# Changes to a minibinder against ribosomal protein bL9

The target is large ribosomal subunit protein bL9 from Flavobacteriia.

Target sequence: MNVILRQDVEGLGFEFEVVSVKPGYARNFLIPRGLATVATPNNVKALNEVLEARKAEEASLISAAKEKAAKLEGLVVKIEAKVGTGDKLFGSVNNGDLAEALVKAGVEIEKKNIKIPGNTIKRLGKYEAKVRFHREVEVDYGFEIIPDAASIKAAEEAAKTRAELAKLDAEKAAKANTEEGSFFNFDNPIYANDKKAKKEEVSEEVTTEETPSTEE

Starting binder sequence: SLEEIMEALERRLEEAYDELLDELGDDETEEEFYERAAKAFKKIIKDVAKRFNVTEKEAKEVLRLYLAAMEDLFLFAQFKIIYDKIERQ

Here is the predicted structure of the unmutated complex.
């Protein structure tokens, strides 16, 4: 007796598969429980119509996803971020930030469909993310993290402030007529007496590496 | 010596700032971060002053010299904000 499976049945087959079984098994177990239906010509015809509709729908979704992926390949995205020191960010960049940048660039994507190595990025530079538009459509997308305008402006103004500080210190040194000790070279007893300071050294550990290596 | 004090400030302050950046979360405002940083920097200045047997005022002046010589302008901008908060108490 031939039956069409309505869901996966362990040891028998998968949903929408036509299988041959003993009539008693079909009539007393599979059909009453809704696990299968009789493979009549009408039921087989209905099955074939469902399969064709699913193929067409899935192909349409894949085609739409590939169109979005093609748009992504044409985009150059630079994410502006605040800089704390050197190339280290003040904060971090995550998949939400990239999603927002891509949406602004005209590609609809949710952050859940973007995977960034290590989940967050804390440094300037060039990176790749995996962007998934469909179960079968995934691309690697290259983007760059650059300093934001406020950080660049702050660095420019900082150069002027640093120069002013250096000028003031040079003026103090010239007036004191000494070099390194101009505001610490006190010929007073504070340095020579009465301080119990012991030289405790600094062997603090410095840990700055965060990431060149991507963990899997 | 001046060089020893400056090196101690440089090492400890930059290490502390790097740790503070690592601990910066989405729920902390910039103002809250700079207040937390100012508190940490104040403690370091006090410790360095004690270790090298100088006043806190003198250690702050060495910090100014370090800032004036700093090559990293992004870091300078950050340290200047923190330094100014320390001066305001």
């Amino acid at each position: 007796m031939n039956v069409i499976l309505r869901q996966d049945v362990e040891g028998l087959g998968f949903e929408f598969e036509v299988v041959s079984v003993k009539p008693g098994y079909a009539r007393n177990f599979l059909i009453p429980r809704g696990l299968a239906t009789v493979a009549t010509p009408n039921n087989v015809k209905a099955l074939n119509e469902v399969l064709e509709a699913r193929k067409a729908e899935e192909a349409s979704l894949i085609s739409a996803a590939k169109e979005k992926a093609a748009k992504l390949e044409g985009l150059v995205v630079k994410i502006e971020a605040k800089v704390g020191t050197g190339d280290k960010l003040f904060g971090s960049v995550n998949n939400g930030d990239l999603a927002e940048a891509l949406v602004k660039a005209g590609v609809e994507i949710e952050k859940k469909n973007i995977k960034i190595p290590g989940n967050t990025i804390k440094r300037l530079g060039k990176y790749e993310a995996k962007v998934r538009f469909h179960r079968e459509v995934e691309v690697d997308y290259g983007f760059e993290i650059i300093p934001d305008a406020a950080s660049i402006k702050a660095a420019e103004e900082a150069a002027k402030t640093r120069a002013e500080l250096a000028k003031l210190d040079a003026e103090k040194a010239a007036k004191a007529n000494t070099e390194e000790g101009s505001f610490f070279n006190f010929d007073n007893p504070i340095y020579a007496n009465d301080k119990k300071a012991k030289k405790e050294e600094v062997s603090e550990e410095v840990t700055t590496e965060e990431t060149p290596s991507t963990e899997e | 010596s001046l060089e020893e004090i400056m090196e101690a400030l440089e090492r400890r302050l930059e290490e502390a700032y790097d740790e503070l950046l690592d601990e910066l979360g989405d729920d902390e405002t910039e103002e809250e971060f700079y207040e937390r940083a100012a508190k940490a920097f104040k403690k370091i200045i006090k410790d360095v002053a004690k270790r090298f047997n100088v006043t806190e005022k003198e250690a702050k002046e060495v910090l100014r010299l370090y800032l004036a010589a700093m090559e990293d302008l992004f870091l300078f901008a950050q340290f200047k904000i923190i330094y100014d908060k320390i001066e305001r108490q």

All structures and binding effects described here are inferred by computation, and none is measured.

## R11W/R51D/Q78L

Binder residues Arg11 in helix 1 and Arg51 in helix 2 make no lasting contact with the target, while Gln78 in helix 4 rests against target Gly84. The mutant is predicted to show greatly reduced binding relative to the parent, meaning the best design so far, here the starting one.

It cannot be placed reliably on the target, so contacts offer no explanation, and no single change can be blamed. All three are discarded.

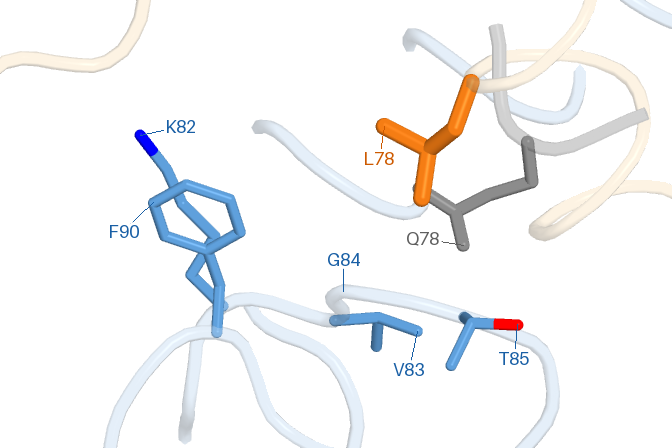
The Q78L change, with the old side chain gray, the new one orange, and target Lys82, Val83, Gly84, Thr85 and Phe90 blue. In every panel, a dashed line is a polar contact in that particular model; the text goes by what most predictions agree on, which may be fewer bonds.

## L65M

Leu65, in the binder's helix 3, lies against target Asp169. The L65M mutant's computed affinity rises above the parent's, and the change is carried forward.

Met65 now meets target Phe184 and Phe186, and binder Glu30 settles against target Lys82. A flexible, sulfur-containing side chain fits well against aromatic rings, probably a better match than leucine beside a carboxylate.

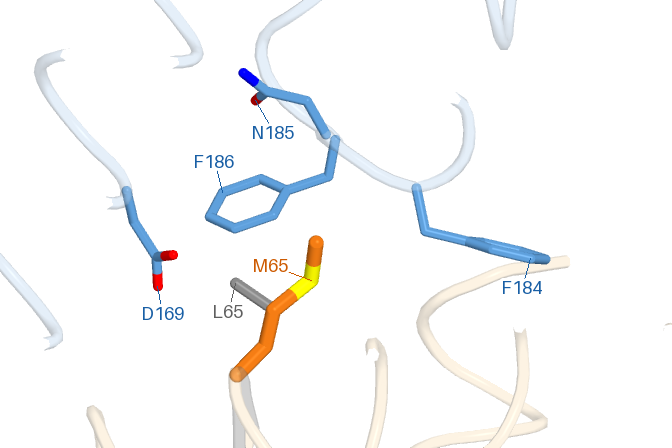
The L65M change among target Asp169, Phe184 and Phe186, with the old binder overlaid on the new pose.

## L75M

Leu75, in the binder's helix 4, touches target Thr85. With L75M, predicted binding goes down sharply, and the parent keeps its leucine.

Met75 still reaches Thr85, but binder Asp72 loses its hydrogen bond to that residue. Binder Tyr34 also loses its hydrogen bond to target Lys82 and its contact with target Phe90. In this parent, methionine may unsettle the surrounding interface, though these losses need not account for the whole drop.

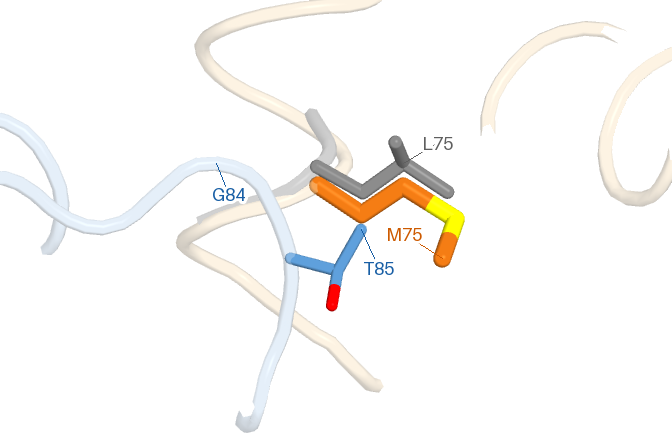
The L75M change beside target Gly84 and Thr85.

## L24F

Leu24, in the loop after the binder's helix 1, leans on target Phe90. Benchmarked against the parent, the L24F mutant ranks about equally for predicted binding and is not kept.

Phe24 meets the same ring. Elsewhere, binder Leu2 gains contact with target Ile190, while binder Glu30 loses its close fit against target Lys82. Leucine apparently supplies enough nonpolar surface here already.

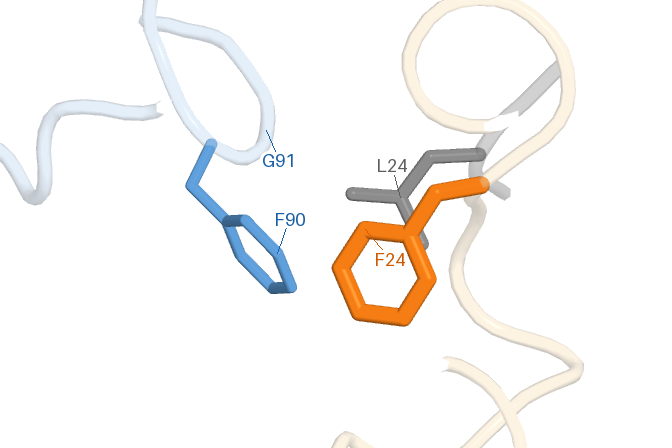
The L24F change beside target Phe90 and Gly91.

## R64E

Arg64, in the binder's helix 3, lies along target Leu165 and forms a salt bridge with target Asp169, although it is also near the like charge of target Lys172. With R64E present, the binder's hold is expected to loosen, so arginine stays.

Glu64 only grazes Leu165 and Lys172, and the bridge to Asp169 is gone. Binder Glu61 loses its salt bridge to Lys172, and binder Leu73 and Phe76 part from target Ala158 and Leu165, respectively. Arginine's reach and its pairing with Asp169 probably outweigh any repulsion from the lysine.

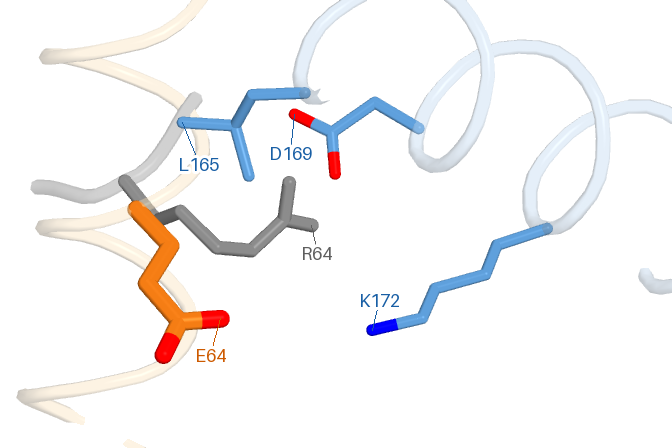
The R64E change among target Leu165, Asp169 and Lys172.

## E71K

Glu71, in the loop between binder helices 3 and 4, only brushes target Arg162. The E71K mutant shows essentially unchanged binding in the prediction and is set aside.

Lys71 is just as loosely engaged with Arg162, which may be why reversing the charge matters so little. Binder Asp18 gains close contact with target Lys88, while target Lys82 loses its packing with binder Glu30 and its hydrogen bond with binder Tyr34.

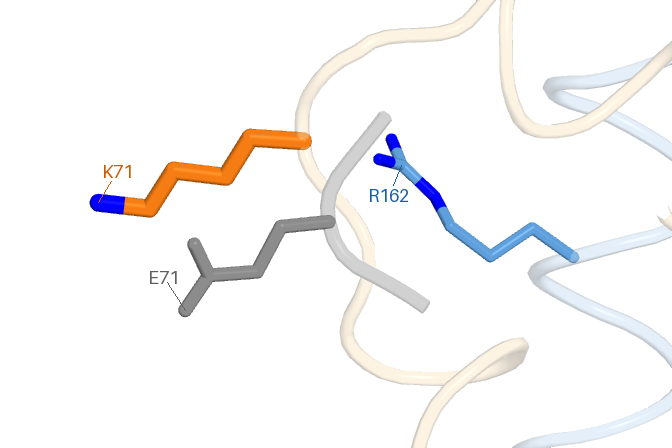
The E71K change beside target Arg162.

## L2F

Leu2, at the start of the binder's helix 1, contacts target Phe186. The L2F mutant's modelled affinity stays about level with the parent's, and leucine is retained.

Phe2 contacts target Phe184 instead. Exchanging one aromatic partner for another seems to bring no net gain.

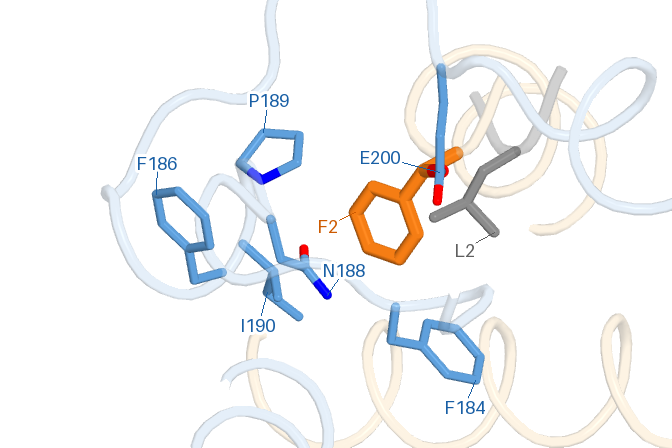
The L2F change with target Phe184, Phe186 and Ile190.

## A68F

Ala68, in the binder's helix 3, sits against Leu165 on a target helix. For A68F, predicted binding goes down steeply, and the change is dropped.

Phe68 spreads across target Arg162, Leu165 and Asp169, but binder Arg64 and Phe76 both lose Leu165, and the salt bridge from binder Glu61 to target Lys172 breaks. The ring probably acts as a wedge, gaining its own contacts at the expense of its neighbours.

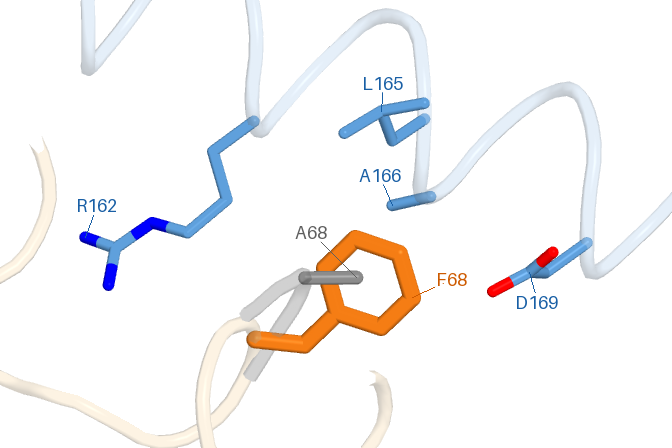
The A68F change among target Arg162, Leu165, Ala166 and Asp169.

## F74Y

Phe74, in the binder's helix 4, nestles among target Val83, Pro147, Ser151 and Ala155. Compared with the parent, the F74Y mutant ranks higher for predicted binding, and the change joins L65M.

Tyr74 touches the same residues, so the contacts do not explain the gain. The hydroxyl may suit the partly polar surroundings, but no new hydrogen bond appears.

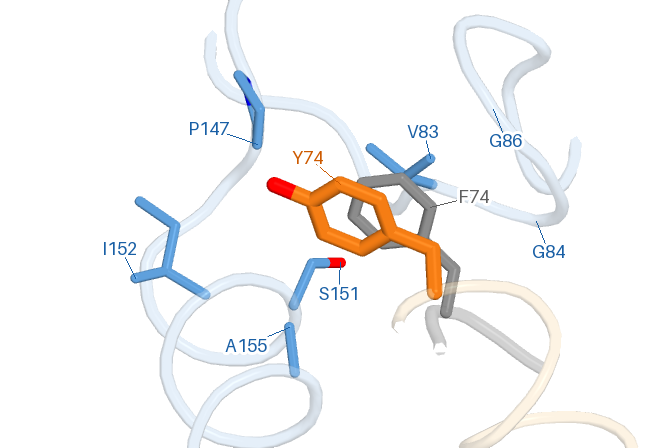
The F74Y change among target Val83, Gly86, Pro147, Ser151 and Ala155.

## L2F/Y34W/E71N

In this parent, binder Leu2 and Glu71 make only glancing contact with target Phe186 and Arg162, respectively. Tyr34, in the binder's helix 2, hydrogen-bonds to target Lys82 and touches target Phe90. With all three changes present, the binder's hold is expected to loosen greatly, and none is kept.

The binder shifts on the target. Phe2 meets target Ile190, Asn71 remains at the fringe of Arg162, and Trp34 keeps Phe90 without bonding to Lys82. Binder Tyr17 and Gln78 lose target Gly84 and Phe90, respectively. The bulky tryptophan is a plausible cause, since L2F and a different change at position 71 were each about neutral in the previous parent, but it is not tested alone.

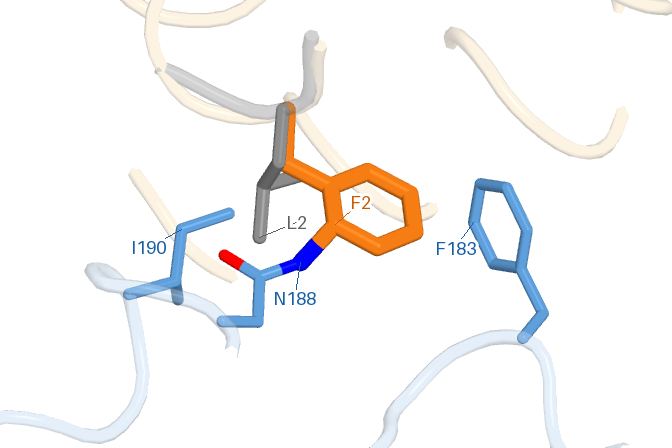
The L2F change with target Phe183, Asn188 and Ile190, the old binder overlaid on the new pose.

## E30Y

Glu30, in the binder's helix 2, lies against target Lys82 and Phe90 and forms a salt bridge with the lysine. The E30Y mutant is predicted to show reduced binding, so glutamate remains.

Tyr30 touches both residues but has no charge to offer Lys82. Binder Tyr34 also loses its hydrogen bond to that lysine, and binder Gln78 leaves Phe90. Aromatic surface appears to be a poor substitute for the ion pair.

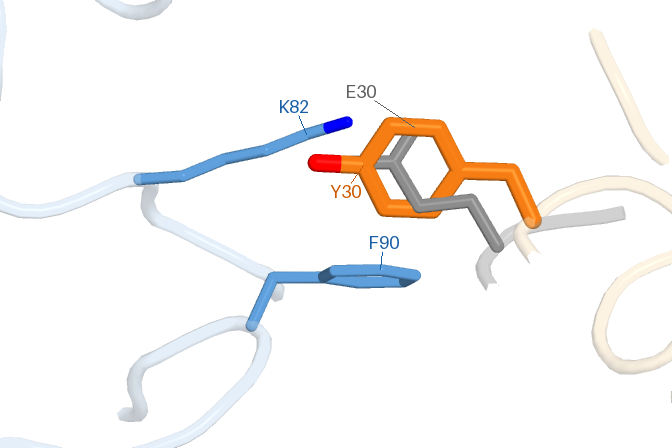
The E30Y change beside target Lys82 and Phe90.

## L24F in the L65M/F74Y parent

Binder Leu24 still rests on target Phe90 from its loop. With L24F, computed affinity stays roughly level with the parent's, and the change is not adopted.

Phe24 now reaches target Gly91 as well as Phe90. The similar result in two parents suggests that either hydrophobic side chain serves.

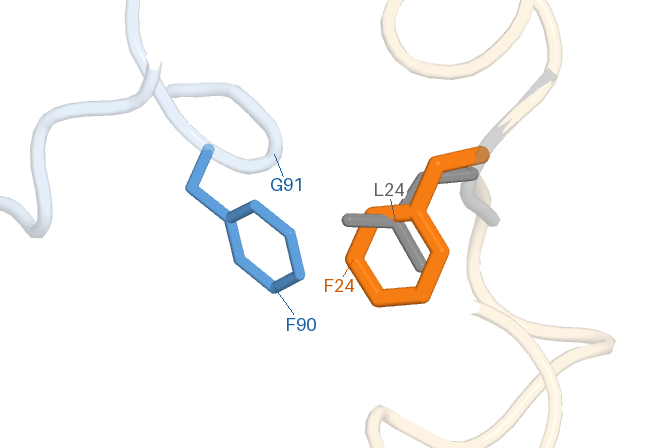
The L24F change next to target Phe90 and Gly91.

## F33Y

Phe33, in the binder's helix 2, is another partner of target Phe90. With F33Y, predicted binding falls a long way, and phenylalanine stays.

The mutant yields no trustworthy bound arrangement, so any reason is conjecture. The hydroxyl may be forced into a nonpolar space without a hydrogen-bond partner, disturbing the interface or the binder's own fold. The same added group is favored at position 74, so its value seems to depend on the surroundings.

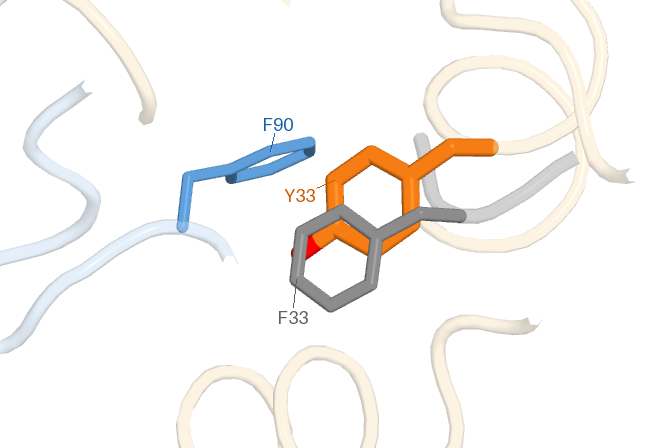
The F33Y change beside target Phe90.

## K57L

Lys57, in the binder's helix 3, has no persistent partner on the target. Set against the parent, the K57L mutant ranks about the same for predicted binding and is not carried forward.

Leu57 finds no partner either. Binder Leu21 loses contact with target Gly84, and binder Glu61 is no longer near the like charge of target Asp169. Position 57 probably lies outside the working interface.

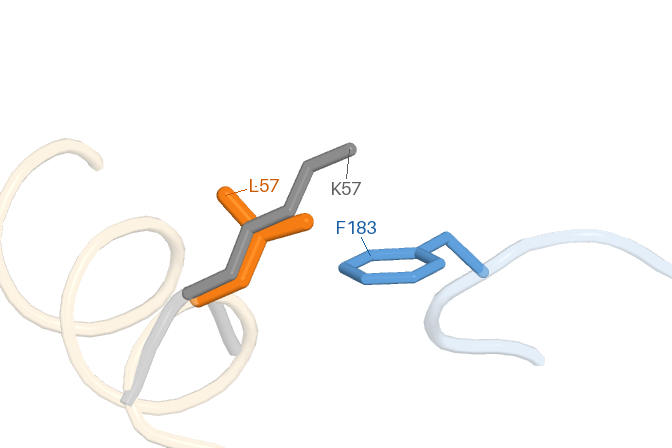
The K57L change with target Phe183, the old binder overlaid on the new pose.

## V54I/L75M/Q78H

Val54, in the loop before the binder's helix 3, makes no consistent contact with the target. In helix 4, Leu75 touches target Thr85, and Gln78 lies against target Gly84 and Phe90. With these three changes present, the binder's hold is expected to tighten, and all are kept.

His78 preserves the glutamine's contacts and adds a hydrogen bond to the backbone of target Val83. Met75 stays on Thr85, and Ile54 skims target Ile190. Binder Tyr17 gains a hydrogen bond to the Gly84 backbone, and binder Glu61 and Met65 make contacts with target Phe184 that this parent lacks.

As with L75M alone, the hydrogen bonds from binder Tyr34 to target Lys82 and from binder Asp72 to Thr85 disappear, so neither seems indispensable. The new backbone bonds may compensate, but no single change can be given the credit.

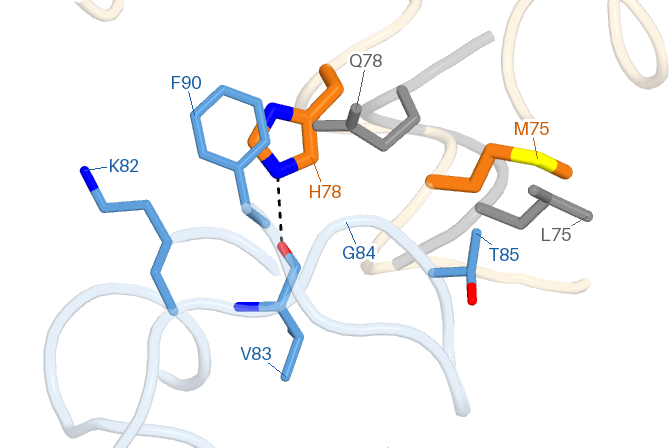
The Q78H and L75M changes among target Lys82, Val83, Gly84, Thr85 and Phe90.

## L65M/F74Y/V54I/L75M/Q78H and what the target favors

The best design overall carries these five changes and ranks far above the starting binder for predicted binding, with a confidently modelled interface.

Final binder sequence: SLEEIMEALERRLEEAYDELLDELGDDETEEEFYERAAKAFKKIIKDVAKRFNITEKEAKEVLRMYLAAMEDLYMFAHFKIIYDKIERQ

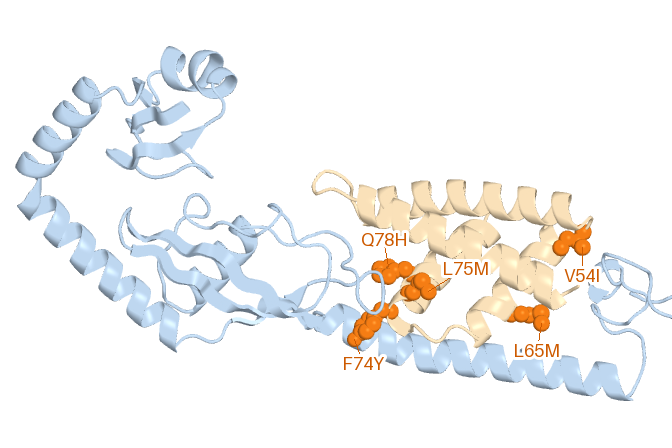
The whole final complex, with the target pale blue, the binder pale orange, and the side chains changed by V54I/L65M/F74Y/L75M/Q78H as orange spheres.

The predictions favor a binder that engages three regions of the target. At the loop from Lys82 to Gly91, they favor hydrophobic side chains around target Phe90, supplied by binder Leu21, Phe33 and either leucine or phenylalanine at 24. Acidic binder residues pair with the loop's lysines, Glu30 with Lys82, and Asp18 and Asp22 with Lys88. Binder Tyr17, Asp72 and His78 hydrogen-bond to its backbone, although His78 and Met75 are supported only in combination with each other and Ile54.

Along the target helix from Ser151 to Lys172, the favored binder has tyrosine at 74, nonpolar Leu73 and Phe76, a small residue at 68, and arginine at 64 to pair with target Asp169. At the aromatic loop around target Phe184, methionine is preferred to leucine at binder position 65.

The predictions disfavor a bulky ring at binder position 68, tyrosine at 33, L75M on its own, and changes that remove the salt bridges at 30 or 64. The single changes tried at the peripheral positions 2, 57 and 71 make little predicted difference.